User: The target is Rab GTPase-activating protein tbc-8 from Caenorhabditis elegans: INTKEVRRMAWPYLLGLFEWNESPESRLEQFTSQYWQDIEEWRVLEAEVRRRDEEAFRAARARKAASPVREESCDVFEDPNEPTCSQHYDRENLITLFRANLHRIDKDVERCDRNLMFFSNKDNLESLRRVMYTYVRRNLEEGYTQGMCDLLAPLLVTFEDEALTLECFSLLMLRQRGKFPQRPGMSKCLLNLRSLIQVVDPQIYALISDIDYAQALSFAFRWFLLDFKRELSYECTYKVWEVIWAAQ

The starting nanobody, numbered sequentially along its chain, is: EVQLVESGGRLVRTGGSLRLSCAASGFRFEWHAMGWFRQAPGKEREVVAAINKGGDSTWYADSVKGRFTISRDNAKNTVYLQMNSLKPEDTAVYYCARDASFGEEFYTPSAYDYWGQGTQVTVSS

Folding the sequences together gives this model.
Amino acid sequence: INTKEVRRMAWPYLLGLFEWNESPESRLEQFTSQYWQDIEEWRVLEAEVRRRDEEAFRAARARKAASPVREESCDVFEDPNEPTCSQHYDRENLITLFRANLHRIDKDVERCDRNLMFFSNKDNLESLRRVMYTYVRRNLEEGYTQGMCDLLAPLLVTFEDEALTLECFSLLMLRQRGKFPQRPGMSKCLLNLRSLIQVVDPQIYALISDIDYAQALSFAFRWFLLDFKRELSYECTYKVWEVIWAAQ
Amino acid sequence: EVQLVESGGRLVRTGGSLRLSCAASGFRFEWHAMGWFRQAPGKEREVVAAINKGGDSTWYADSVKGRFTISRDNAKNTVYLQMNSLKPEDTAVYYCARDASFGEEFYTPSAYDYWGQGTQVTVSS
């Protein structure tokens, strides 16, 4: 799996979107249709978010004029994705939660063009933004976590198809969160993968050797995200991902 | 890549006027409030003026009210600071910054995520 075209065909199967005996054409059409419906829905919410950003400036201006505010108040900027007691949000709560997530996404998307020529084209950055917005809208209880765009970006570069990218990313995130049941013998497979990494890339092995093997695989995902080998090509990253995906 | 590039800083006499410009690129300029900050030697960076994304709401520090005017041109991705009646106390490096609080905390430096390199303004007595 060394060319973009081969990866485009194989990655959906390796991630488990399609079964190996499956012909995907009607499902791909369904994904695309649903994707555009999802966009129509959240564009209404996004428009309200942008109006609230404008109102927030005026409200802060009014608060500053009305009374001195402690200058180092952190409450506004410490907005974790608060779980709600219900899966159903009223509209006001939905807009507030979506706003916080969109702000985090916007910050991360802007930095994704630094190391990839694909994202020097602004249209491709907007594709990344749309896919990320759509994922978060579907998964508001999880919300956006810093660095998700770095996992999403390689999928978009490979597929050049927003809907397929979204579906594959959703499965990748389930794997990362540990939502898939562990199969018997998985620990042995992870040990074999670790040993293979030692032979293929001793630099990566040296970085993960002090961590147990389950954490080493999670570290490999996040390490490529946060401080991945800046001098190495994405080819090494993709090969490690393909081995990990095949073992599951 | 987000870039903010200030220009127009120079030496002026007390009572003079100066216009600073900040050219922005690499982001949706019209989505962000913008601020001008200054830092005098040995002092903390302080907000001077701020402007909302649409350009129709502005805020000024008390020390510059009536003398400084912030404006923006979203077609040119540029924010300006017109400084009139300059005083020696206005001597500082002036920074253009992009608000990351989406308007909520535009008066603190921690609310801004990208900064220009700064332009020196010196007001002689």

Expert: All structures and outcomes here are computed predictions, not measurements, and real binding may differ.

User: The first round is G103I in the binder's CDR3, where glycine just grazes target A56, F57 and A60. Does it compromise binding relative to the start?

Expert: Yes, it severely compromises predicted binding. No reliable bound arrangement emerges, so the new contacts are unknown. A branched side chain probably has no room so close to the target helix. The start remains the working design.

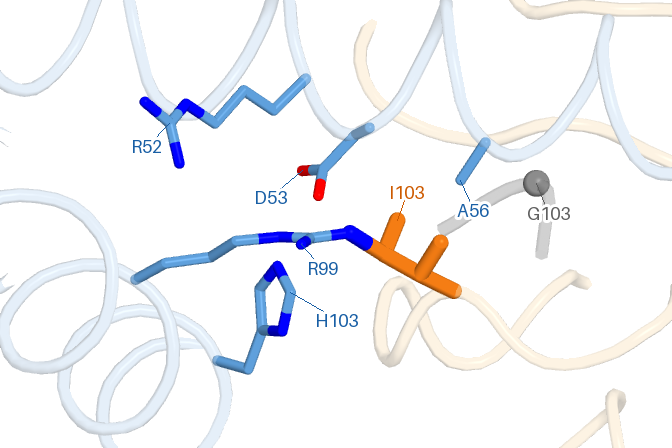
G103I, with the old binder laid onto the new pose, shows the old side chain in gray, the new in orange, and target R52, D53, A56, R99 and H103 in blue. Only one of the repeated predictions is pictured each time, with dashes for its possible hydrogen bonds; the discussion ignores those that don't recur across predictions.

User: A100 in CDR3 only brushes target K107. Does A100D cost us anything in binding?

Expert: No, it gains predicted binding. Aspartate forms a salt bridge with K107, and pairing those opposite charges likely explains the gain. A100D joins the working design.

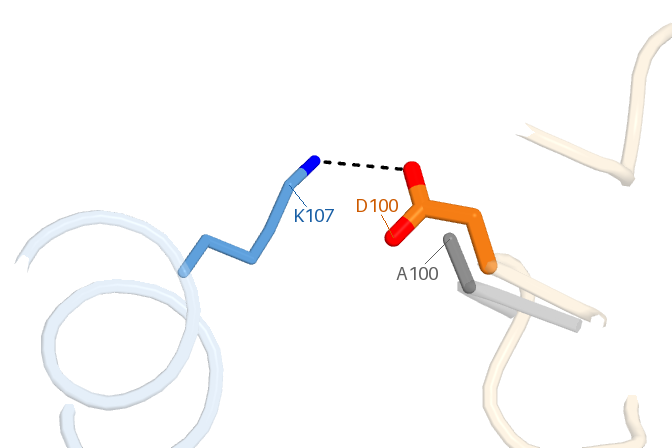
A100D is shown with target K107.

User: R28 in CDR1 makes a salt bridge with target E126 but lies near the similarly charged R129. Real talk, is R28Y bad news for binding?

Expert: Yes, predicted binding suffers. Tyrosine rests against target K122 and L125 and hydrogen-bonds to their backbones and that of E126. Other contacts appear nearby, but the E126 salt bridge goes, as do contacts with target R50 and R58. Those losses seem to outweigh the additions, and R28 stays.

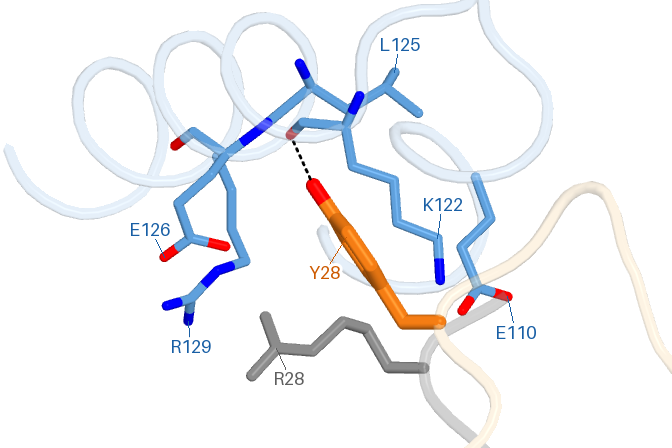
R28Y is shown with target E110, K122, L125, E126 and R129.

User: The binder's G54, in CDR2, scarcely reaches the target's E54. Does G54T compromise binding relative to the working design?

Expert: No, it is predicted to roughly match it. Threonine also makes only glancing contact with E54, so its hydroxyl apparently adds little, while contacts elsewhere come and go. The swap is not kept.

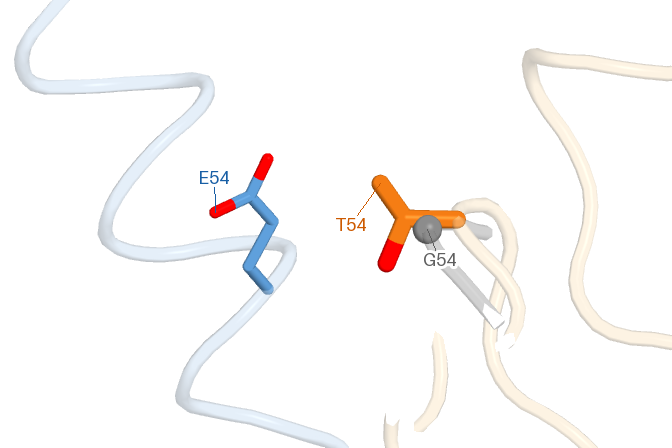
G54T is shown with target E54.

User: Does G54S, replacing that same lightly touching glycine, cost us anything?

Expert: No, modelled binding improves. Serine hydrogen-bonds to target E54 through both its backbone and its side chain. Lacking threonine's extra methyl, it may settle more easily into a bonding geometry. G54S is carried forward.

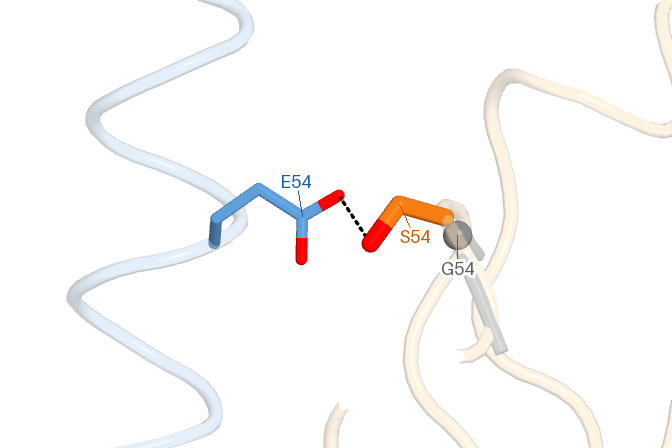
G54S is shown with target E54.

User: F102 in CDR3 lies against target D53 and H103, with a backbone hydrogen bond to R99. Is F102W bad news?

Expert: No, mildly good news: predicted binding rises slightly. Tryptophan keeps the same partners, so the contacts don't explain the gain, though its larger ring may cover the patch more fully. F102W enters the working design.

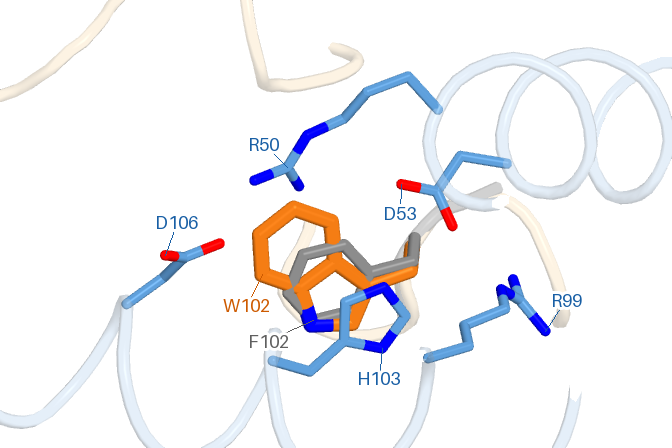
F102W is shown with target R50, D53, R99, H103 and D106.

User: N52 in CDR2 hydrogen-bonds to target E54 and nestles against E54 and F57. Does N52K compromise binding?

Expert: Yes, the prediction is far worse, with no dependable placement of the binder. Although lysine's charge complements E54, its long side chain probably cannot fit this close to the helix. The swap is dropped.

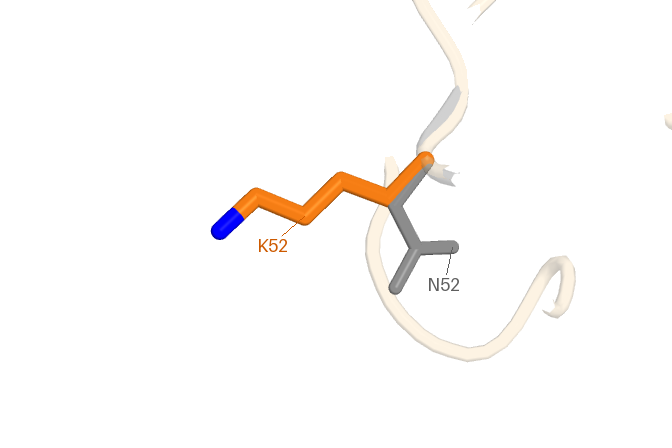
N52K is shown with the old binder laid onto the new pose and no target residue near enough to draw.

User: D56 in CDR2 forms a salt bridge with target R58, close to the negative charge of E54. Does D56E cost us any binding?

Expert: Yes, some predicted binding is lost. Glutamate has the same attractive and repulsive neighbors, so its own contacts give no explanation. Shifts elsewhere may matter: binder K53 loses a salt bridge to target E54, and binder W59 and W102 lose their packing against target K64 and D53, respectively. D56 stays.

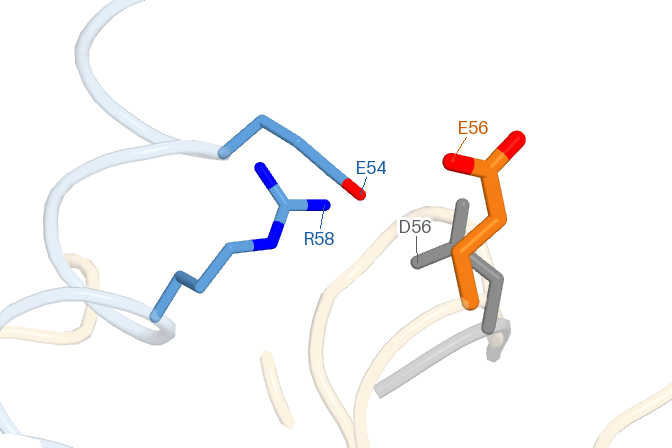
D56E is shown with target E54 and R58.

User: I51 in CDR2 makes only faint contact with target F57. Is I51F bad news for binding?

Expert: Yes, expected binding suffers badly, and the modelled complex is too uncertain to read contacts from. This position usually points into a nanobody's core, so a bulky ring might distort the base of CDR2. I51 is retained.

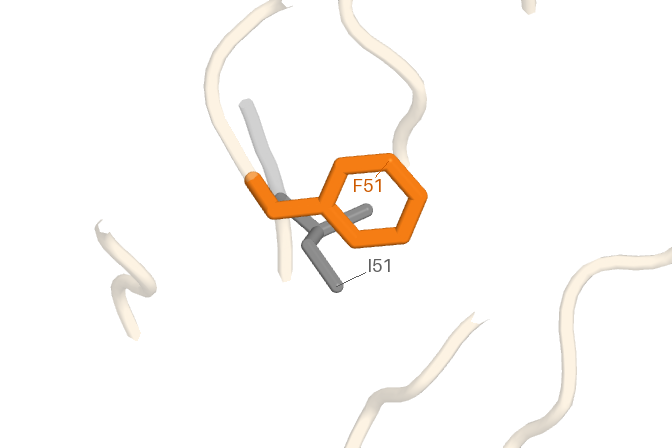
I51F is shown with the old binder overlaid on the new pose and no target residue within drawing range.

User: Back to binder N52, which touches target F57 and hydrogen-bonds to E54. Does N52A compromise binding?

Expert: No, it about matches the working design in the prediction. Alanine still meets F57 but gives up the hydrogen bond, and nearby salt bridges to target E54 and R58 disappear. An easier fit for the smaller side chain may offset those losses. The swap is not adopted.

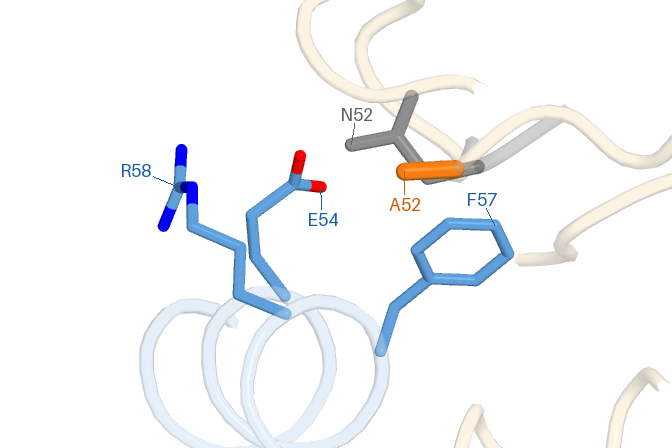
N52A is shown with target E54, F57 and R58.

User: Does N52S, at that same spot against E54 and F57, cost us anything?

Expert: No, it gains computed binding. Serine keeps both the F57 contact and the E54 hydrogen bond, although the same two salt bridges go. Taken with lysine and alanine, this suggests the site suits a side chain that is small yet still able to hydrogen-bond. N52S is carried forward.

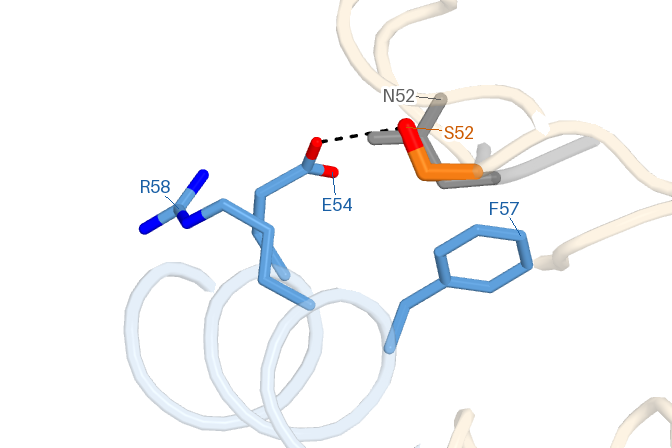
N52S is shown with target E54, F57 and R58.

User: A50 in CDR2 sits against target F57. Real talk, is A50I bad news?

Expert: Yes, predicted binding suffers. Isoleucine still contacts F57, but binder W59 no longer rests against target R61. The extra bulk may nudge the surfaces apart, and A50 stays.

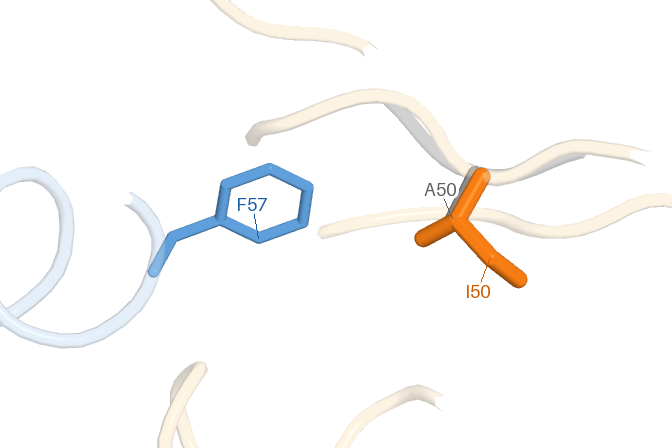
A50I is shown with target F57.

User: Does A50L, replacing the same alanine beside F57, compromise binding?

Expert: Yes, it is predicted to compromise it heavily, leaving no trustworthy bound structure. Both larger side chains fare worse than alanine, which suggests F57 leaves little space here even for hydrophobic groups. The working design is unchanged.

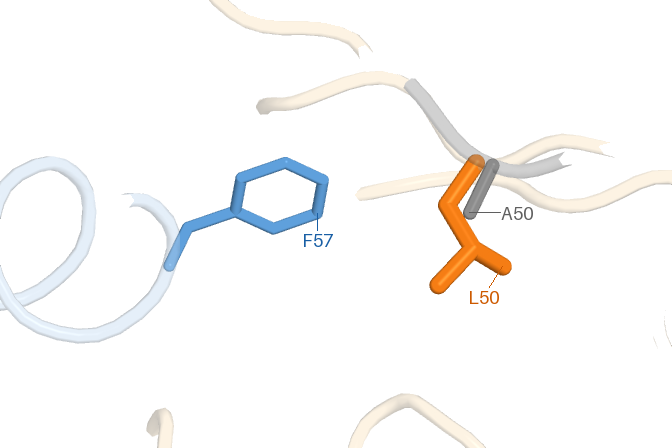
A50L is shown with target F57.

User: Binder S54 holds target E54 through backbone and side-chain hydrogen bonds. Does S54N cost us anything?

Expert: No real cost; predicted binding holds. Asparagine keeps the backbone bond and leans against E54, while binder K53 and D56 gain backbone bonds to it. These may make up for the lost hydroxyl bond. With no clear gain, S54 stays.

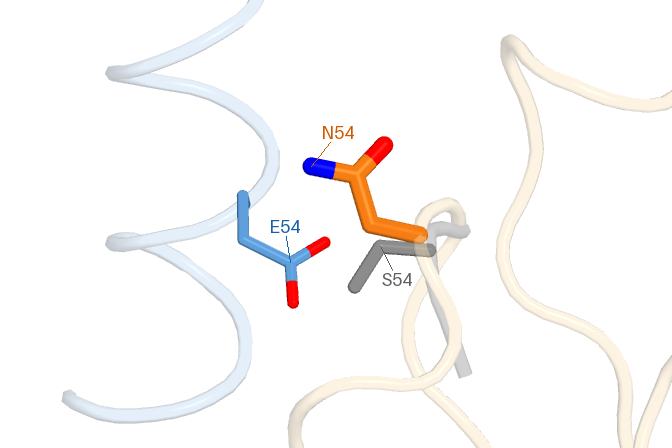
S54N is shown with target E54.

User: Which design ranks highest overall?

Expert: The one carrying N52S/G54S/A100D/F102W, predicted to bind far better than the start, with a confidently modelled interface: EVQLVESGGRLVRTGGSLRLSCAASGFRFEWHAMGWFRQAPGKEREVVAAISKSGDSTWYADSVKGRFTISRDNAKNTVYLQMNSLKPEDTAVYYCARDDSWGEEFYTPSAYDYWGQGTQVTVSS

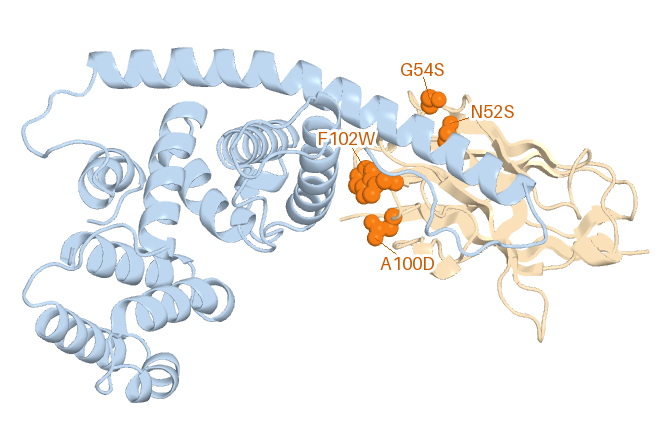
The whole final complex shows the target in pale blue, the binder in pale orange, and side chains that differ from the start as orange spheres.

User: What does this target want from a binder?

Expert: The predictions favor a close fit around the target helix bearing E54 and F57. On the binder, that means alanine at 50, a small hydrogen-bonding serine at 52, serine or asparagine at 54, and glycine at 103. An aromatic ring at binder 102 covers target D53 and H103, with tryptophan slightly ahead. Binder W31, W59, F106 and Y107 add further modelled packing, though no swap tests them.

They also favor complementary charges: aspartate at binder 100 for target K107, and arginine at 28 for target E126. Binder R98 and E104, also untested, pair with target E110 and R99, respectively.

The predictions argue against lengthening binder D56 to glutamate, trading R28 for tyrosine and, above all, adding bulk at binder 50, 51, 52 or 103.